The target is a RusA family crossover junction endodeoxyribonuclease from Mycobacteriales.

Target sequence: MAAFAAMAGRPIFTGAIDVTLNFVLPRPKSTPKTRTPAATKRPDLDKLERACLDALTNVVFGDDSQVISLTGYKRIAQIGETAGVHIQIEADA

Starting minibinder sequence: RERLEITILPTYDEDEKTAEYTITVEYAEEDDDDDELLGRRIVRVRIEPPDAEDAFFAAMRLLVNGGVVVFPGPDSDDDEVKAKVEVEEVERQ

Every structure and outcome here comes from computation, not from laboratory measurement.

Problem. How does the starting binder fare with the swaps E5N, Y27F and E30I?

Solution. The variant is predicted to be advantageous and becomes the baseline. In the binder's first strand, N5 keeps the contact with target Q88. In its second, F27 still meets target R10 and I30 has no steady partner. The pose shifts and binder F56 reaches target V85, but no single swap can be credited.

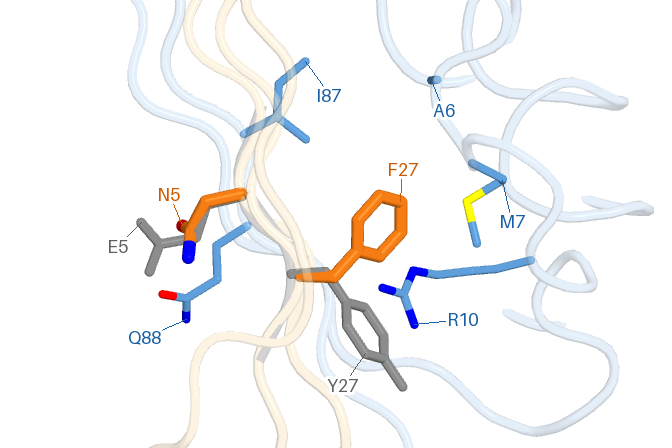
Y27F and E5N near target M7, R10 and Q88, with old side chains gray, new ones orange and target residues blue. In every panel, a dashed line is a polar contact in that particular model; the text follows the consensus of the predictions, so the two can differ.

Problem. What happens when this baseline receives E29I, D32P and V64K?

Solution. The calculation disfavors the variant. Binder positions 29 and 32 have no steady target contact before or after. V64, in the binder's first helix, rested against target A55, which K64 only grazes. A long, charged side chain may suit that small nonpolar surface poorly.

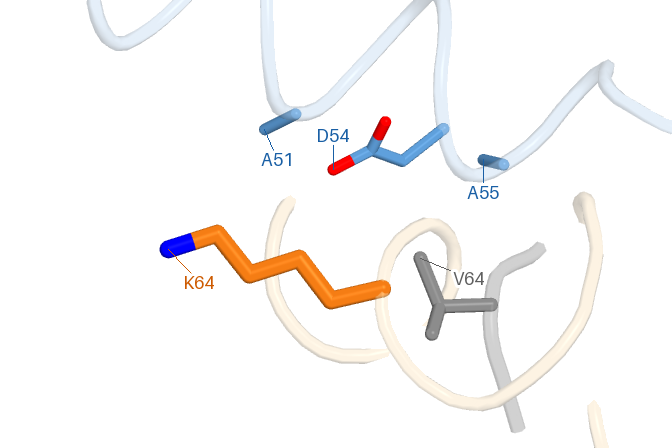
V64K beside target A51, D54 and A55.

Problem. What do L4Y, A28P and L63I do together?

Solution. They are predicted to be severely damaging. In the binder's first strand, Y4 trades target V60 for M7 and hydrogen bonds to the backbone of target P11. Binder I63 keeps target A55, and P28 brushes target R10. Proline lacks a backbone NH and might disturb the second strand, though the contacts do not settle the cause.

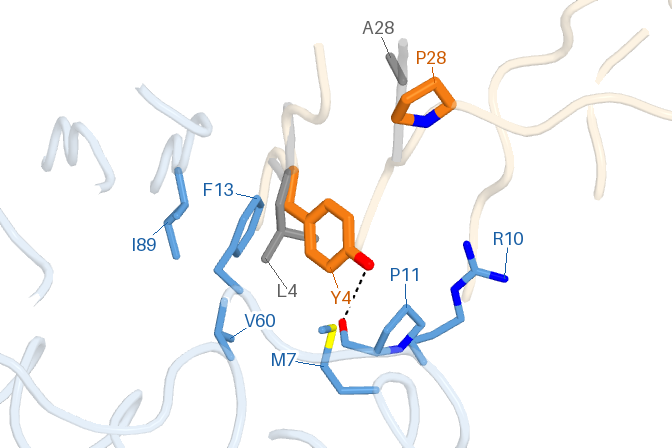
L4Y and A28P with target M7, R10, P11, F13 and V60.

Problem. How does a variant with E2D, F56V and F57M compare?

Solution. It is predicted to be tolerated, with no real change, so the baseline stays. Binder D2 keeps the backbone hydrogen bond to target A91. In the helix, V56 retains only target L25 from the broad patch F56 covered, and M57 keeps target L48 but loses P43. The contacts do not explain why this costs so little.

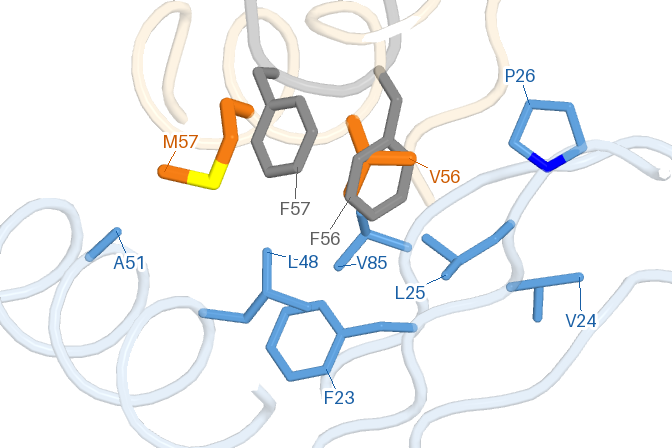
F56V and F57M facing target F23, L25, P26, L48 and V85.

Problem. What is the effect of L4Y with P10I and E88R?

Solution. The calculation favors this variant, and all three swaps carry forward. Binder Y4 touches target F13 and V60, as leucine did, and R88 has no steady partner. Binder P10 only skimmed the target, whereas I10 lies against target G84 and forms a backbone hydrogen bond with A83. Replacing proline frees a backbone NH, plausibly extending the pairing between binder and target strands. Evidently Y4 is not harmful in every setting.

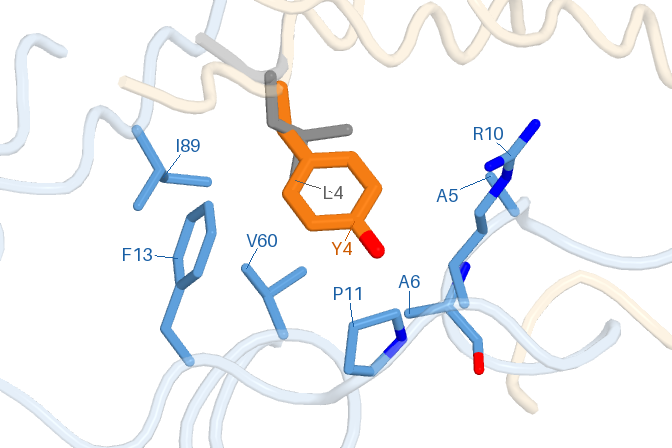
L4Y among target P11, F13, V60 and I89.

Problem. How do E2P, I8V and D32P affect the new baseline?

Solution. The prediction is that they are damaging. Binder V8 preserves the backbone bond to target V85, but P2 loses the one to target A91, and binder R1 loses its salt bridge with target E90. The end of the strand seems to loosen. P32, in a binder loop, has no steady target contact.

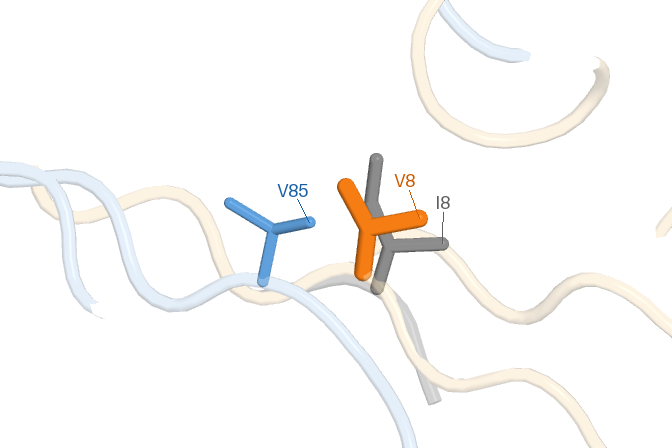
I8V next to target V85.

Problem. What if E2P and I8V come with F57Y and G66I?

Solution. This combination is predicted to be advantageous and becomes the baseline. In a shifted pose, binder P2 keeps both target F13 and the bond to A91, while V8 stays paired with target V85. Y57 holds target P43 but gives up L48 and A51, and I66 skims target A55 and V59. The contrast with the previous variant suggests that F57Y, G66I or the absence of D32P makes the difference.

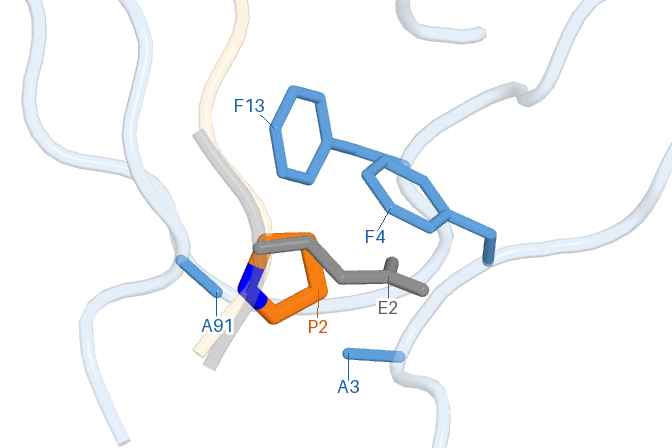
E2P near target F13 and A91.

Problem. Where do F27Y, E29I and V70R lead?

Solution. The variant is strongly disfavored by the calculation. Binder F27 lay against target P11. Y27 loses that contact, I29 takes it up, and R70 has no steady partner. The pose moves, binder R1 loses its salt bridge with target E90, and binder D32 approaches that same acid, where like charges could repel.

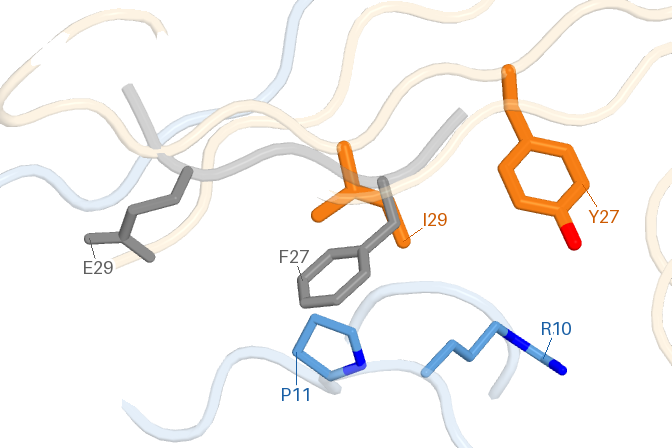
F27Y and E29I near target R10 and P11, with the old binder laid onto the new pose.

Problem. How does the baseline respond to R1Q, A52V and F56Y?

Solution. These swaps are predicted to be damaging. Binder V52 keeps target P26, and Y56 gains hydrogen bonds to the backbone of target V24 and G84 while losing F23. At the start of the strand, neutral Q1 cannot keep arginine's salt bridge with target E90. The new hydrogen bonds apparently do not make up for the losses.

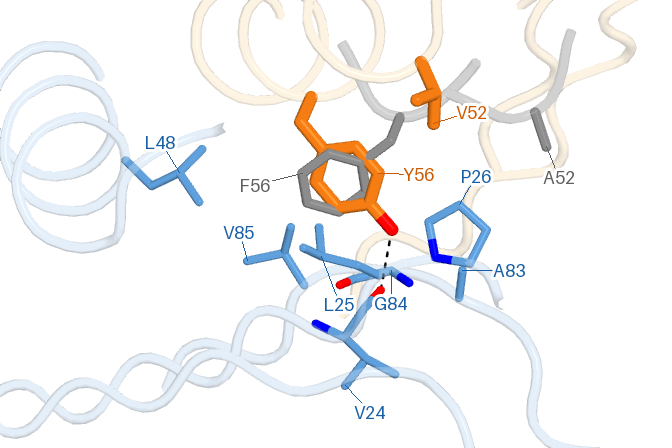
F56Y and A52V by target V24, L25, P26 and G84.

Problem. What follows from P2E, Y4L and Y57F?

Solution. The calculation disfavors them heavily. Binder E2 forms a salt bridge with target R10 but loses F13 and the bond to A91. L4 lacks tyrosine's hydrogen bond to target P11, and F57 touches target P43 and L48. The pose shifts, and binder contacts farther along the first strand fall away too.

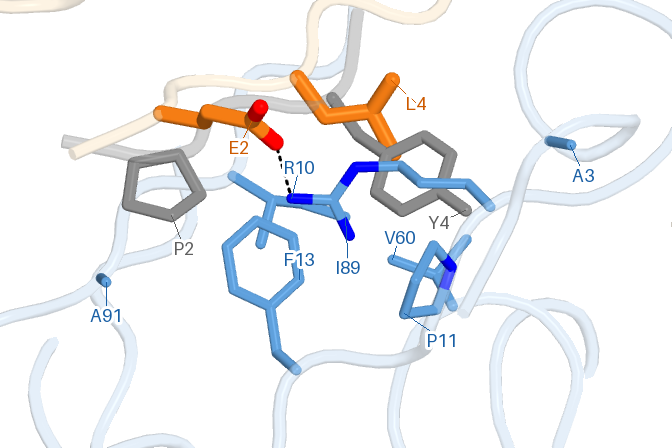
Y4L and P2E with target R10, P11, F13 and A91.

Problem. What becomes of the design with L9Y, E14R, F56Y and Y57R?

Solution. The variant is predicted to be severely damaging, and its placement is too uncertain to read contacts from. In the baseline, binder L9 meets target T82, the rings at 56 and 57 cover nonpolar target residues, and the loop residue E14 pairs with target K29. R14 could turn that attraction into repulsion, but this is only an inference.

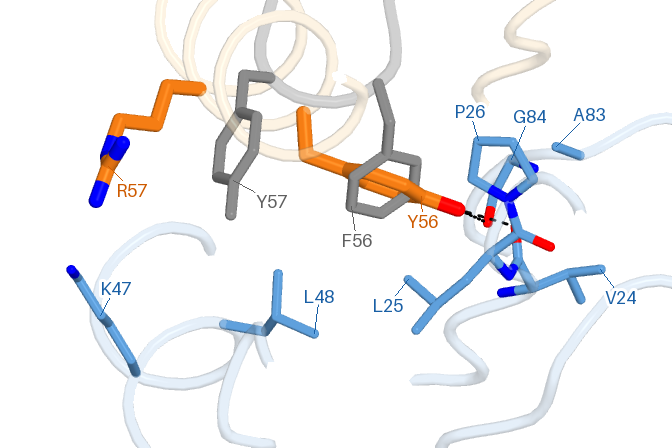
F56Y and Y57R near target L25, P26, K47 and L48.

Problem. How do V64L, G67M and F71Q fare?

Solution. They are disfavored by the calculation. Binder L64 reaches target D54 and A55, while M67 has no steady partner. F71, in a binder loop, lay against target R10 and V59, and Q71 holds neither. A flat ring probably suits an arginine and a valine better than a polar amide does.

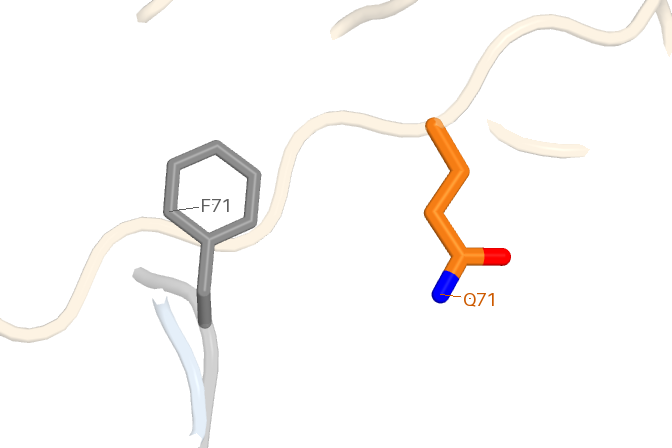
F71Q, with the old binder laid onto the new pose and no target residue close enough to draw.

Problem. What results from Y4L, I10P, F27Y and Y57F?

Solution. The predicted effect is very damaging. Binder L4 loses the hydrogen bond to target P11, and Y27 moves from P11 to target A3 and F4. F57 still meets target P43. Binder P10 gives up the backbone bond to target A83, as expected for a residue without an NH to donate.

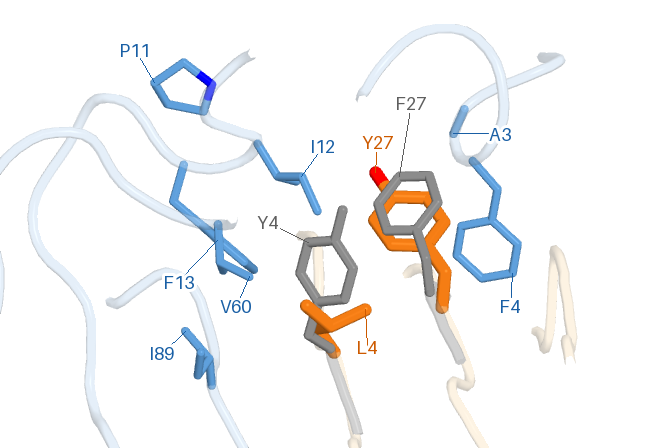
Y4L and F27Y among target A3, F4, P11 and F13.

Problem. What if P2E and Y4L are combined with E14D?

Solution. The variant is predicted to be tolerated, about level with the baseline, which stays. Binder E2 keeps the bond to target A91, L4 keeps target F13 and V60, and the shorter D14 only grazes target K29. Binder R1 gains salt bridges with target D18 and D92, perhaps compensating. Since P2E and Y4L fared much worse alongside Y57F, suspicion falls on that swap.

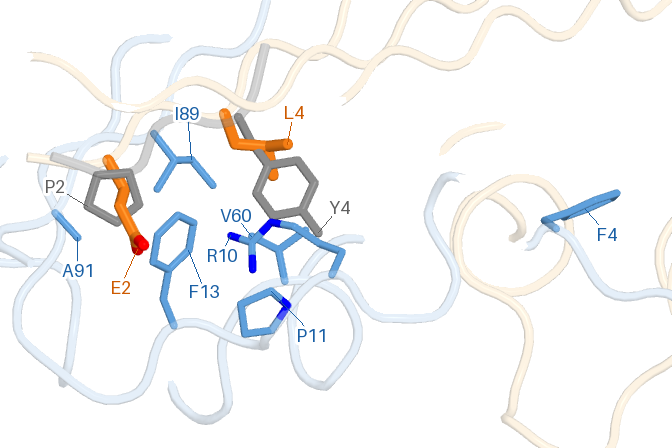
Y4L and P2E beside target P11, F13, V60 and A91.

Problem. What do R1N, L9V and Y57R bring?

Solution. The calculation disfavors this set. Binder V9 keeps target T82. N1 hydrogen bonds to the backbone of target A91 but forfeits the salt bridge with E90, and R57 loses target P43. A flexible, charged chain is probably a poor substitute for a ring against proline.

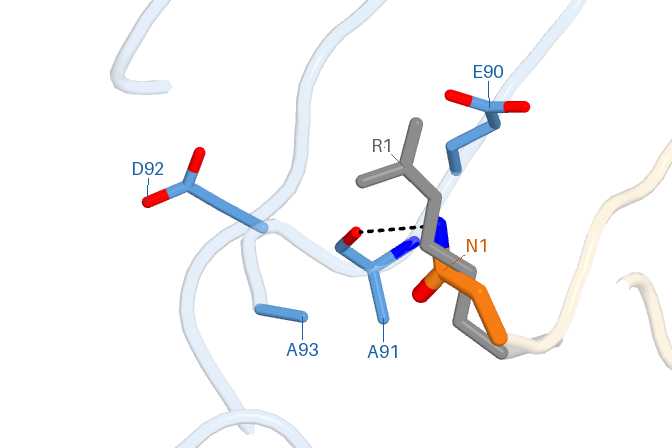
R1N near target E90, A91 and D92.

Problem. How does a variant carrying N5E, F27Y and F71L compare?

Solution. It is predicted to be damaging. Binder E5 skims target I87 and Q88 as N5 did, and Y27 keeps target P11. The clearest change is at binder L71, which leaves target R10 and V59 and only brushes M7 in a shifted pose. Hydrophobicity alone may not replace the ring.

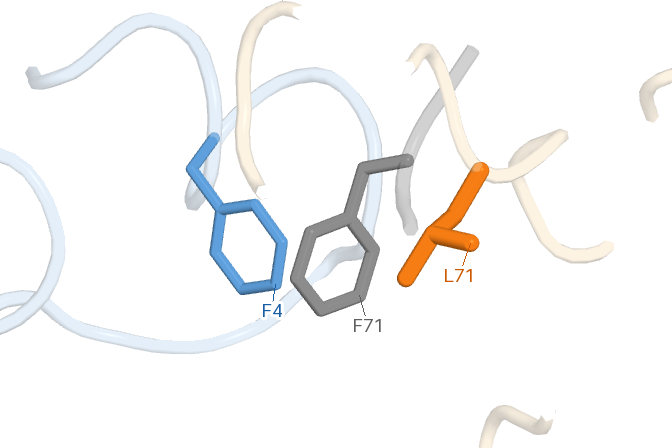
F71L near target F4, with the old binder laid onto the new pose.

Problem. What is the outcome of V8Y, F56L and G67L?

Solution. The calculation strongly disfavors the variant. Binder Y8 adds side-chain contact with target V85, and L67 settles against target V59. However, L56 leaves target F23, L25, P26 and V85 for L48, and the pose shifts. Losing the ring may contribute, although F56V was tolerated in an earlier combination.

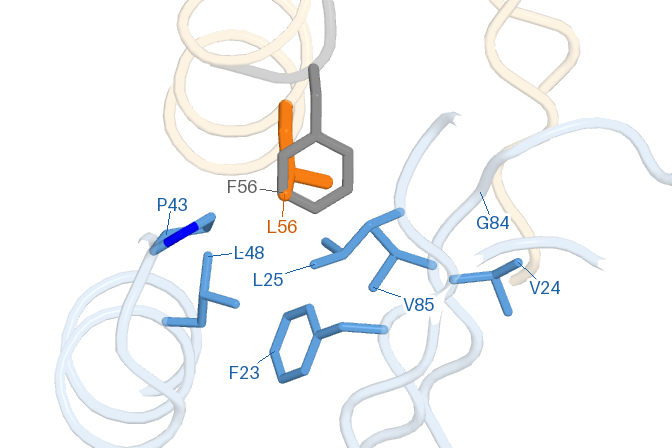
F56L with target F23, L25, L48 and V85.

Problem. What happens with T7N, I10V and F71A?

Solution. These swaps are predicted to be damaging. Binder N7 adds a hydrogen bond to target H86, while V10 keeps the backbone bond to target A83 but loses the close fit against A83 and G84. Binder A71 reaches neither target R10 nor V59. The smaller side chains probably give up more than the new bond returns.

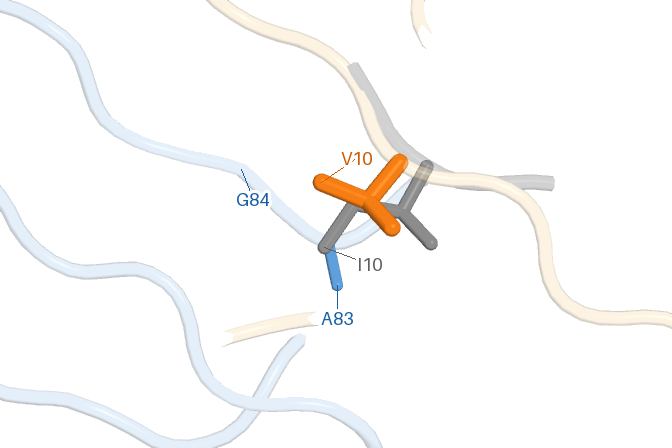
I10V beside target A83 and G84.

The best design overall carries E2P, L4Y, E5N, I8V, P10I, Y27F, E30I, F57Y, G66I and E88R. The calculation strongly favors it over the start and places its interface with confidence.

Final sequence: RPRYNITVLITYDEDEKTAEYTITVEFAEIDDDDDELLGRRIVRVRIEPPDAEDAFYAAMRLLVNIGVVVFPGPDSDDDEVKAKVEVREVERQ

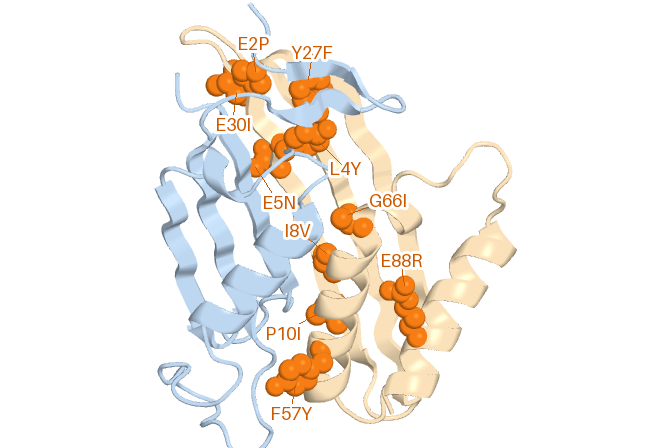
The final complex, with the target pale blue, the binder pale orange and side chains that differ from the start as orange spheres.

The predictions favor a binder whose first strand pairs with the target's, through backbone hydrogen bonds from binder positions 2, 4, 6, 8 and 10 to target A91, I89, I87, V85 and A83. Position 10 suits isoleucine, with its free NH. Position 4 accepts tyrosine or leucine against target F13 and V60, and arginines at 1 and 3 complement target E90.

Around this strand, the favored design sets aromatic rings against the target: binder F56 over target F23, L25, P26 and V85, Y57 on target P43, F27 on target P11, and F71 against target R10 and V59. Nonpolar binder M60 and L63 fill in beside target L48 and I87.

The calculation disfavors every variant that replaces binder R1, F27, Y57 or F71, or puts proline at 10, 28 or 32, and added hydrogen bonds do not rescue them. Because the swaps always come in groups, these are patterns in the predictions rather than isolated effects.